Interviewer: What is the target?

Designer: The lactose-specific EIIA component of a Vagococcus phosphotransferase system, which imports sugar.

Interviewer: And the site?

Designer: A largely helical surface mixing hydrophobic and charged side chains, faced by the second and third helices of a 73-residue minibinder. All structures and binding effects here are computed, not measured in a laboratory.

Interviewer: The target sequence is: MDQQMQAFQIIAKAGDAFSKQMEAISLAGDNQFEKAEELLESAKEDLNAAHQVQTDILTAEAQGTPMETTPIIVHAQDHLTKAMMGDFFVREQIKLYKRIEKLENK

The starting binder, our first template, is: GDDDEEEFEEEADAIIEEAEEKISGAARKALKAVKKRLSKLSKYFAGQKGGRMMQQALMKAKKKLVQVALDKL

This is the structural model for those sequences.
């Protein structure tokens, strides 16, 4: 699989993860925490898949296939970074909404 | 605009502080804890480039906290 196709795979998987992360925040804001956490786990699977494609690129470079620094590869890595940060953010947002729910019920 | 967001932040902080002064017990402690956590997350993500959606999500959480504070008043 060439690196252009790998870049598209990263963009697609990281994009799917990020979309699920944003939907999970919305669910958590409505106190639907079980659904939010299920969606976050699905997003984690997409994120792991995107990270594996990046690892394959790095492995190929170590074996003598240079990484091409093209706009699409750079763009793909931006998407992966956003989704990785999104995973941390969603976890913190779910914790925050759970605390707000407890305050609502007092 | 940016001015509207700053005005909301000031009004929200005032409402939350008034609730902290007027309520007591476990509810007061919980409100302080949520306020502190929200402030920490807001500061952390204010320094992150490209975090507009994250900032919007934090604003929505703060709006929910304000509504809870108003209901306690």
């Amino acid at each position: 699989m060439d690196q252009q196709m790998q870049a598209f795979q990263i963009i697609a998987k990281a994009g799917d993860a990020f979309s699920k992360q944003m939907e999970a925040i919305s669910l958590a804001g409505d106190n639907q925490f079980e659904k939010a956490e299920e969606l976050l786990e699905s997003a984690k699977e997409d994120l792991n898949a995107a990270h594996q494609v990046q690892t394959d690129i790095l492995t190929a470079e170590a074996q003598g296939t240079p990484m091409e620094t093209t706009p699409i590869i750079v763009h793909a890595q931006d998407h992966l970074t956003k989704a990785m940060m999104g995973d941390f953010f969603v976890r913190e947002q779910i914790k925050l909404y759970k605390r707000i729910e407890k305050l609502e019920n007092k | 605009g940016d001015d509207d967001e700053e005005e909301f932040e000031e009004e929200a902080d005032a409402i939350i502080e008034e609730a902290e002064e007027k309520i007591s017990g476990a509810a007061r402690k919980a409100l302080k804890a949520v306020k502190k956590r929200l402030s920490k997350l807001s500061k952390y993500f204010a320094g992150q480039k490209g975090g507009r959606m994250m900032q919007q999500a934090l604003m929505k959480a703060k709006k929910k906290l304000v509504q809870v504070a108003l209901d306690k008043l």

What does L41M do?

Designer: Binder L41, in helix 2, rests against target E92. The candidate scores below the template. Methionine also reaches target F89 and Q93, but contacts with L103 and K106 disappear, so the longer side chain may shift the binder's seating.

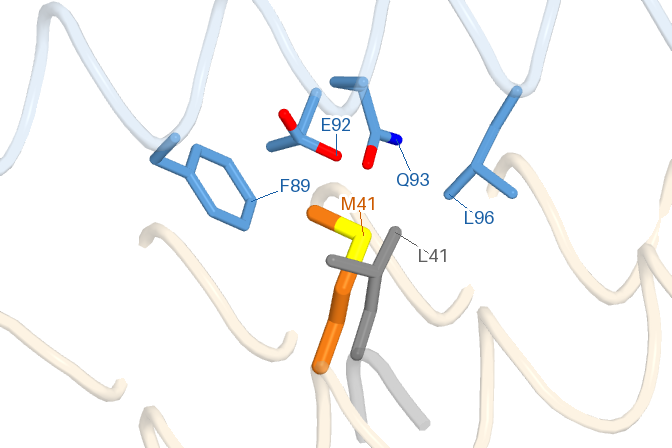
L41M near target F89, E92 and Q93, with the old side chain gray, the new one orange and target residues blue. Only one of the repeated predictions is pictured each time, with dashes for its possible hydrogen bonds; only those that persist from model to model count as bonds in the text.

Interviewer: And F45M?

Designer: Binder F45, in helix 2, lies against target F88 and F89. The mutation is predicted to boost binding and enters the template. Methionine keeps only F89, while binder Q48 gains F89 and M54 trades M85 for F18. A flexible side chain may let its neighbors settle better.

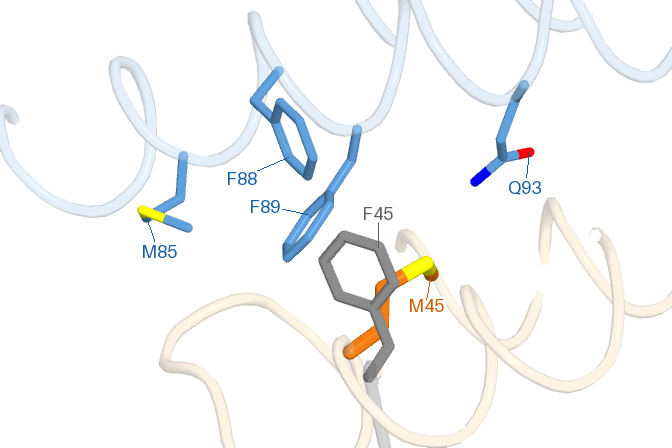
F45M with target F88 and F89.

Interviewer: What about V34I with L38I?

Designer: In helix 2, binder V34 touches target R99 and I100, and L38 touches L96. The pair is predicted to be harmless but no help, so the template stays. I34 adds target L103 and I38 keeps L96, as suits such conservative swaps.

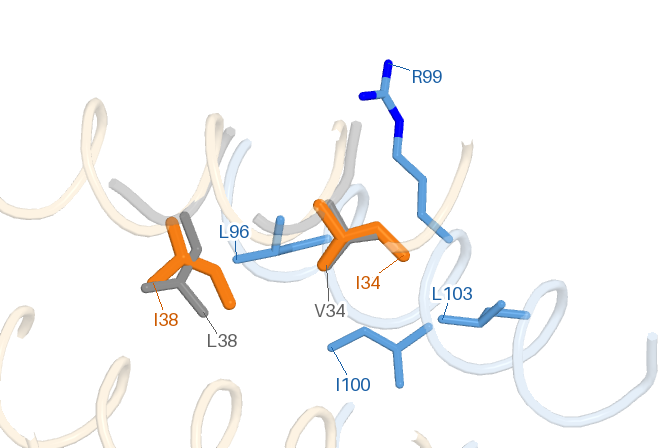
V34I and L38I with target L96, R99, I100 and L103.

Interviewer: G50Y with A61L?

Designer: Binder G50, in a loop, grazes target F18 and K82; A61, in helix 3, meets Y97. This scores level with the template and is set aside. Y50 hydrogen-bonds to the target backbone at K82 and G86, and L61 adds Q93, L96 and I100. Binder M54 loses contacts, perhaps offsetting those gains.

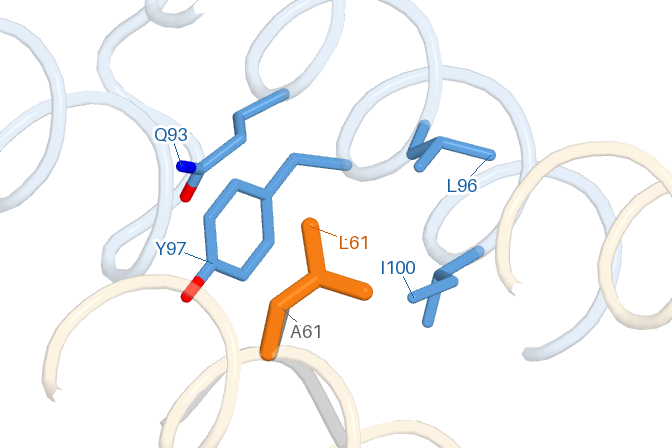
A61L with target Q93, L96, Y97 and I100.

Interviewer: How about L31R, L38I, Y44K and L58F?

Designer: These binder residues touch target L103, L96, the F88/F89 pair and Q93, respectively. The calculation strongly disfavors the candidate and cannot place it reliably. Two new charges facing hydrophobic surface are plausible causes, though neither is isolated.

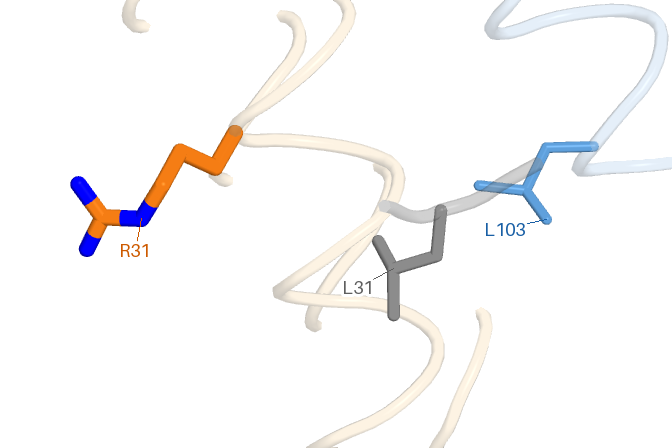
L31R, laid onto the template's pose, beside target L103.

Interviewer: V34E, R37W, M54N and K64Q?

Designer: Binder V34 meets target R99 and I100, and R37 forms a salt bridge with E92. M54 nestles among F18, M22, F89 and their neighbors, while K64 hydrogen-bonds to G29 and N31. The set is predicted to diminish binding sharply, with no dependable pose. Turning two hydrophobic contacts polar may contribute.

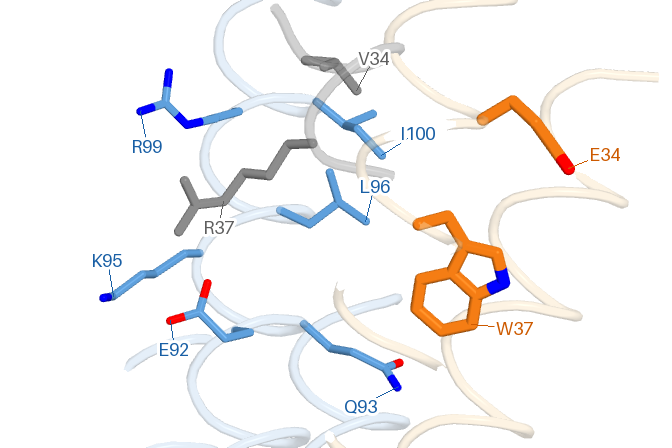
R37W and V34E, laid onto the template's pose, with target E92, L96, R99 and I100.

Interviewer: What of L38I, Y44V, L58T and K60F?

Designer: Binder L38 touches target L96, Y44 covers F88 and F89, L58 meets Q93, and K60 skims Y97. The candidate scores far below the template, and its placement is uncertain. Three new side chains branch close to the backbone, which could strain the helices.

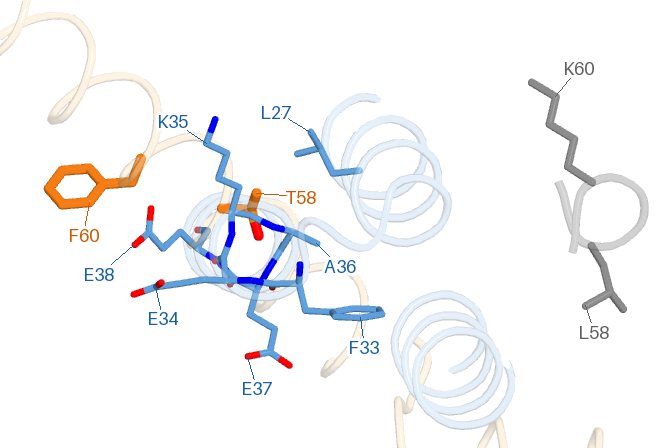
L58T and K60F, laid onto the template's pose, with target L27, F33 and E34.

Interviewer: R37Y, Q48Y, K49E and L58Y?

Designer: Binder R37 pairs with target E92 and L58 meets Q93. In the loop, Q48 touches F89 and K49 pairs with D78. Together the mutations are predicted to be very harmful. Y37 hydrogen-bonds to E92 and Y48 adds M85, but E49 loses its partner and Y58 hardly reaches Q93. Those losses, with the broken E92 salt bridge, may outweigh the gains.

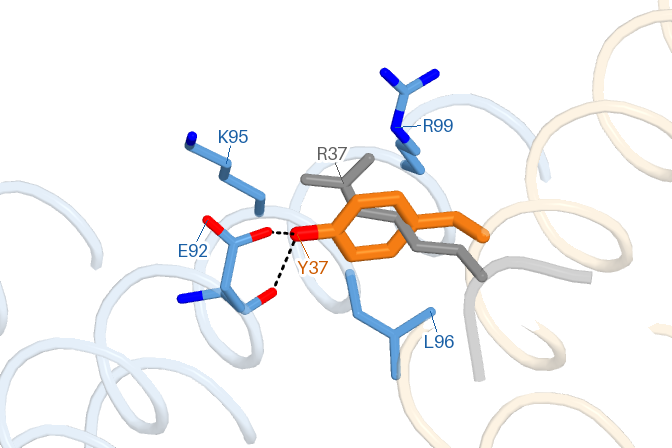
R37Y with target E92, K95, L96 and R99.

Interviewer: A26Q, A27W, R37E and G50Y?

Designer: Binder A26 touches target K106, while A27 brushes L103 and K106, and G50 brushes F18 and K82. R37 pairs with E92 but sits near positive K95 and R99. The calculation disfavors this set. E37 pairs with R99, W27 reaches L103 and Y50 meets K82, yet binder positions 26, 30 and 31 lose their contacts. Added bulk may lift that end of helix 2.

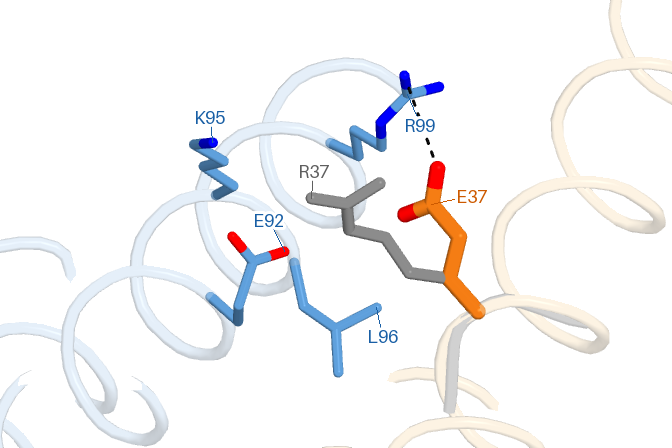
R37E with target E92, K95, L96 and R99.

Interviewer: R37W with only L58N?

Designer: Binder R37 has its E92 salt bridge, and L58 leans on target Q93. Predicted binding is greatly diminished. W37 lies against K95 and L96 without a charge pair, and N58 nearly loses Q93. Either could be responsible, and asparagine also suits helices poorly.

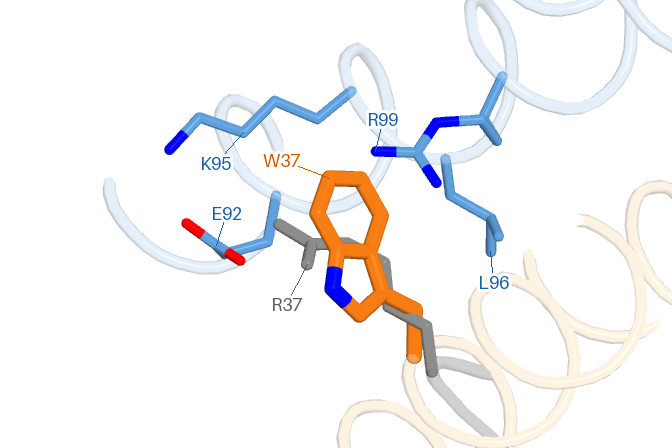
R37W with target E92, K95, L96 and R99.

Interviewer: A30F, L31P, L58A and A61E?

Designer: In order, these binder residues touch target K106, L103, Q93 and Y97. The candidate scores far below the template, with no trustworthy binding position. Proline could disrupt helix 2, though all four mutations remain suspects.

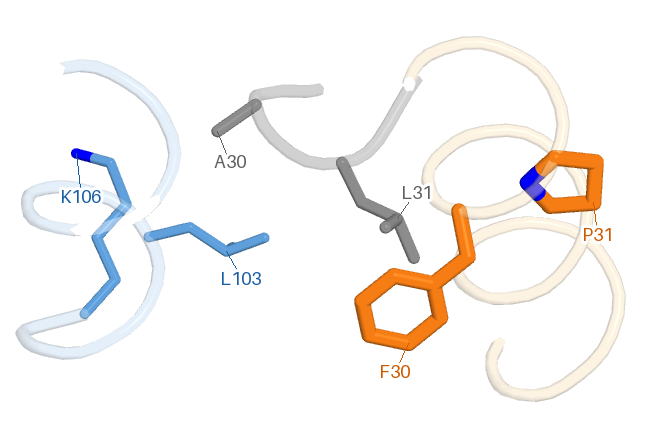
A30F and L31P, laid onto the template's pose, with target L103 and K106.

Interviewer: R37D with A61V?

Designer: Binder R37 sits by target E92, K95 and R99, and A61 against Y97. This pair is favored by the calculation and joins the template. D37 forms a salt bridge with R99, and V61 adds L96. Relieved repulsion and better hydrophobic filling are both plausible, but their shares cannot be separated.

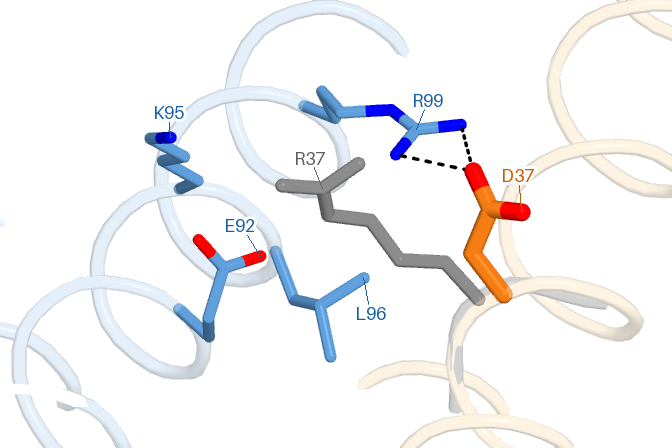
R37D with target E92, K95, L96 and R99.

Interviewer: V34I, Y44M, M45L and M54L?

Designer: Binder V34 touches target R99 and I100, Y44 meets F88 and F89, and M45 meets F89. M54 spans the patch around F18, M22 and F89. The set is predicted to be helpful, and all four carry forward. I34 adds L103, positions 44 and 45 keep their partners, and L54 gains M85 while giving up M22, I25 and V90. The shapes may simply fit better together.

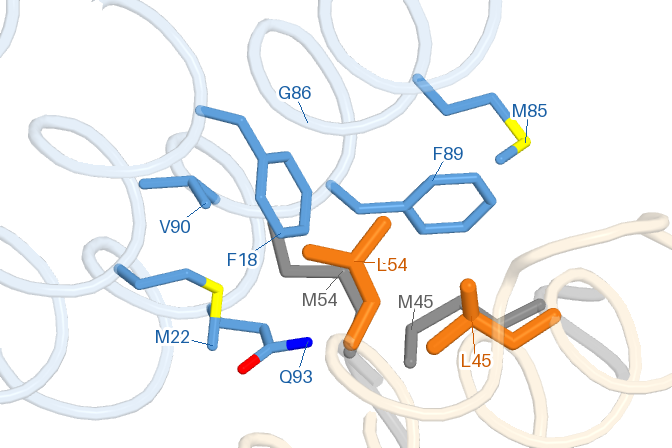
M54L and M45L with target F18, M85, G86 and F89.

Interviewer: L31K alone?

Designer: Binder L31, in helix 2, sits against target L103. The mutation is predicted to be severely harmful. Lysine scarcely reaches L103, and binder K72 loses it too. This spot appears to need a hydrophobic partner, consistent with the candidates carrying arginine or proline there.

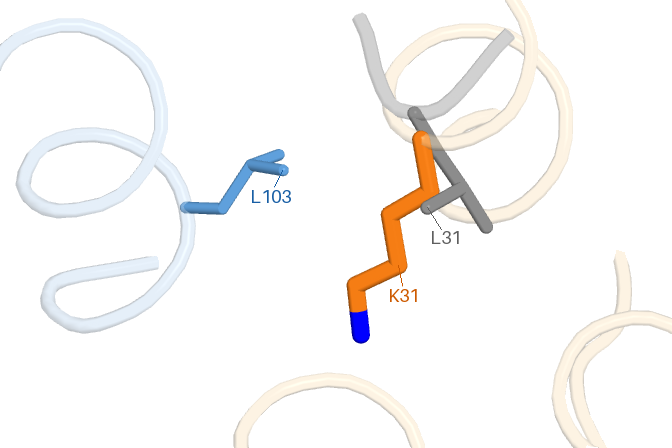
L31K beside target L103.

Interviewer: D37Q?

Designer: Binder D37 pairs with target R99. The calculation is indifferent, so aspartate stays. Glutamine instead hydrogen-bonds to E92 and touches L96, suggesting that the salt bridge is replaceable.

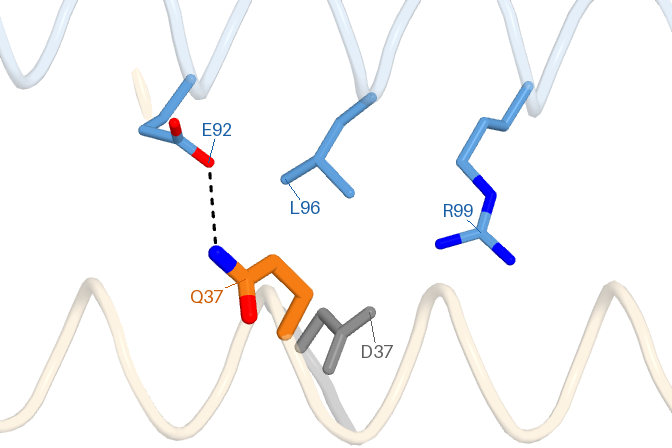
D37Q with target E92, L96 and R99.

Interviewer: A27D with L38Q?

Designer: Binder A27 touches target K106, and L38 touches L96. The candidate scores about even with the template and is not kept. D27 forms a salt bridge with K106, and Q38 still meets L96. Both may be tolerated, or a gain may cancel a loss.

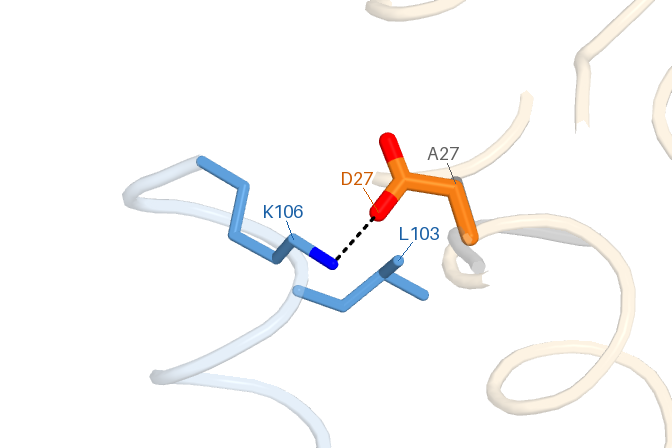
A27D with target L103 and K106.

Interviewer: L54I with L58V?

Designer: In helix 3, binder L54 contacts target F18, M85, G86 and F89, and both leucines have backbone hydrogen bonds with Q93. The pair scores below the template. Both bonds vanish and I54 loses G86. Branching near the backbone may fit this stretch poorly.

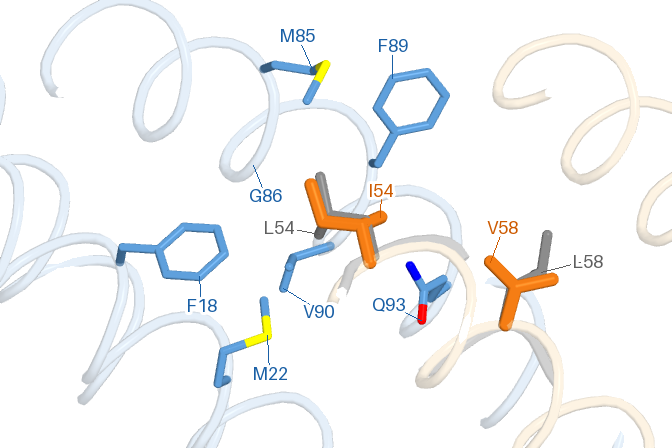
L54I and L58V with target F18, G86, F89 and Q93.

Interviewer: G50D?

Designer: Binder G50 only skims target K82 and M85. Predicted binding is essentially unchanged, and glycine stays. Aspartate just brushes M85 without pairing with K82, so this loop position seems peripheral.

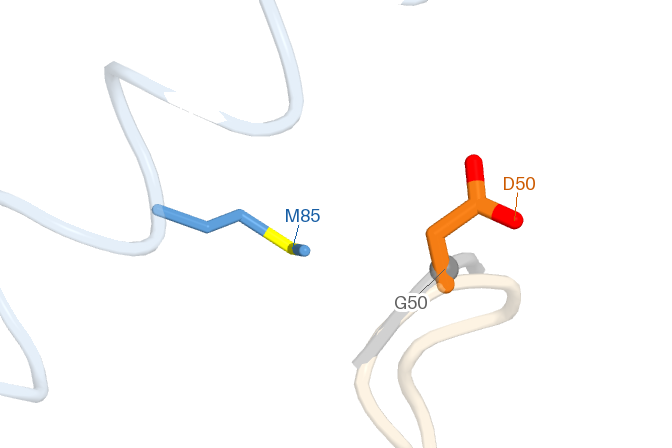
G50D near target M85.

Interviewer: L54I with K64V?

Designer: Binder L54 sits in the F18/F89 patch; K64, in helix 3, touches target Y97 and hydrogen-bonds to N31 and the G29 backbone. The calculation strongly disfavors the pair and finds no reliable pose. Valine cannot make those side-chain bonds, which may compound a poor isoleucine fit.

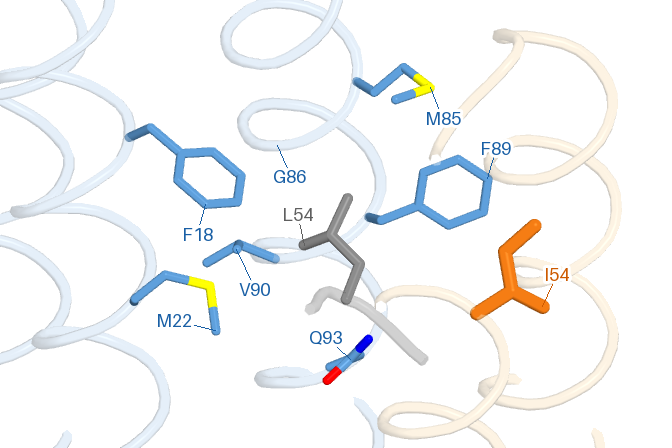
L54I, laid onto the template's pose, with target F18, M85, G86 and F89.

Interviewer: Which design comes out best?

Designer: The one carrying V34I, R37D, Y44M, F45L, M54L and A61V. It scores far above the start, with a confidently predicted interface.

Its sequence is: GDDDEEEFEEEADAIIEEAEEKISGAARKALKAIKKDLSKLSKMLAGQKGGRMLQQALMKVKKKLVQVALDKL

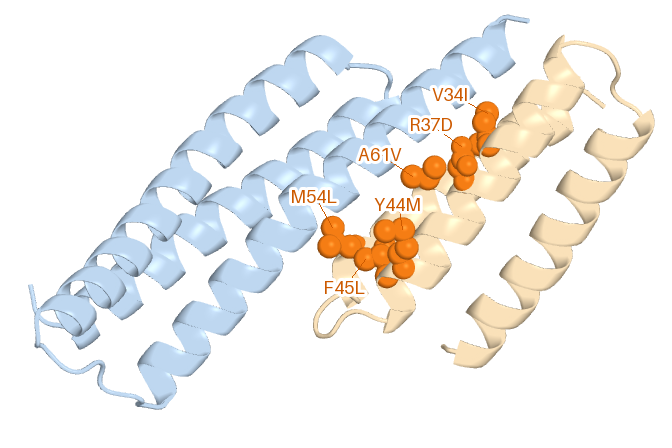
The final complex, with the target pale blue, the binder pale orange and side chains differing from the start as orange spheres.

Interviewer: What does this target want from a binder?

Designer: The predictions favor medium-sized hydrophobic side chains on two patches. Binder L41, M44, L45, M53 and L54 cover the area around target F18, F88 and F89, while L31, I34, V61 and V68 cover the stretch from L96 to L103. Binder 37 can be aspartate or glutamine, and position 50 appears permissive. They also favor keeping L58 against target Q93 and K64 by the G29/N31 region, although neither is changed alone.

The clearest things to avoid are lysine at binder 31 and, less severely, methionine at 41. Combinations with aromatics at 37 or isoleucine at 54 are also disfavored, and extra contacts alone do not ensure better predicted binding.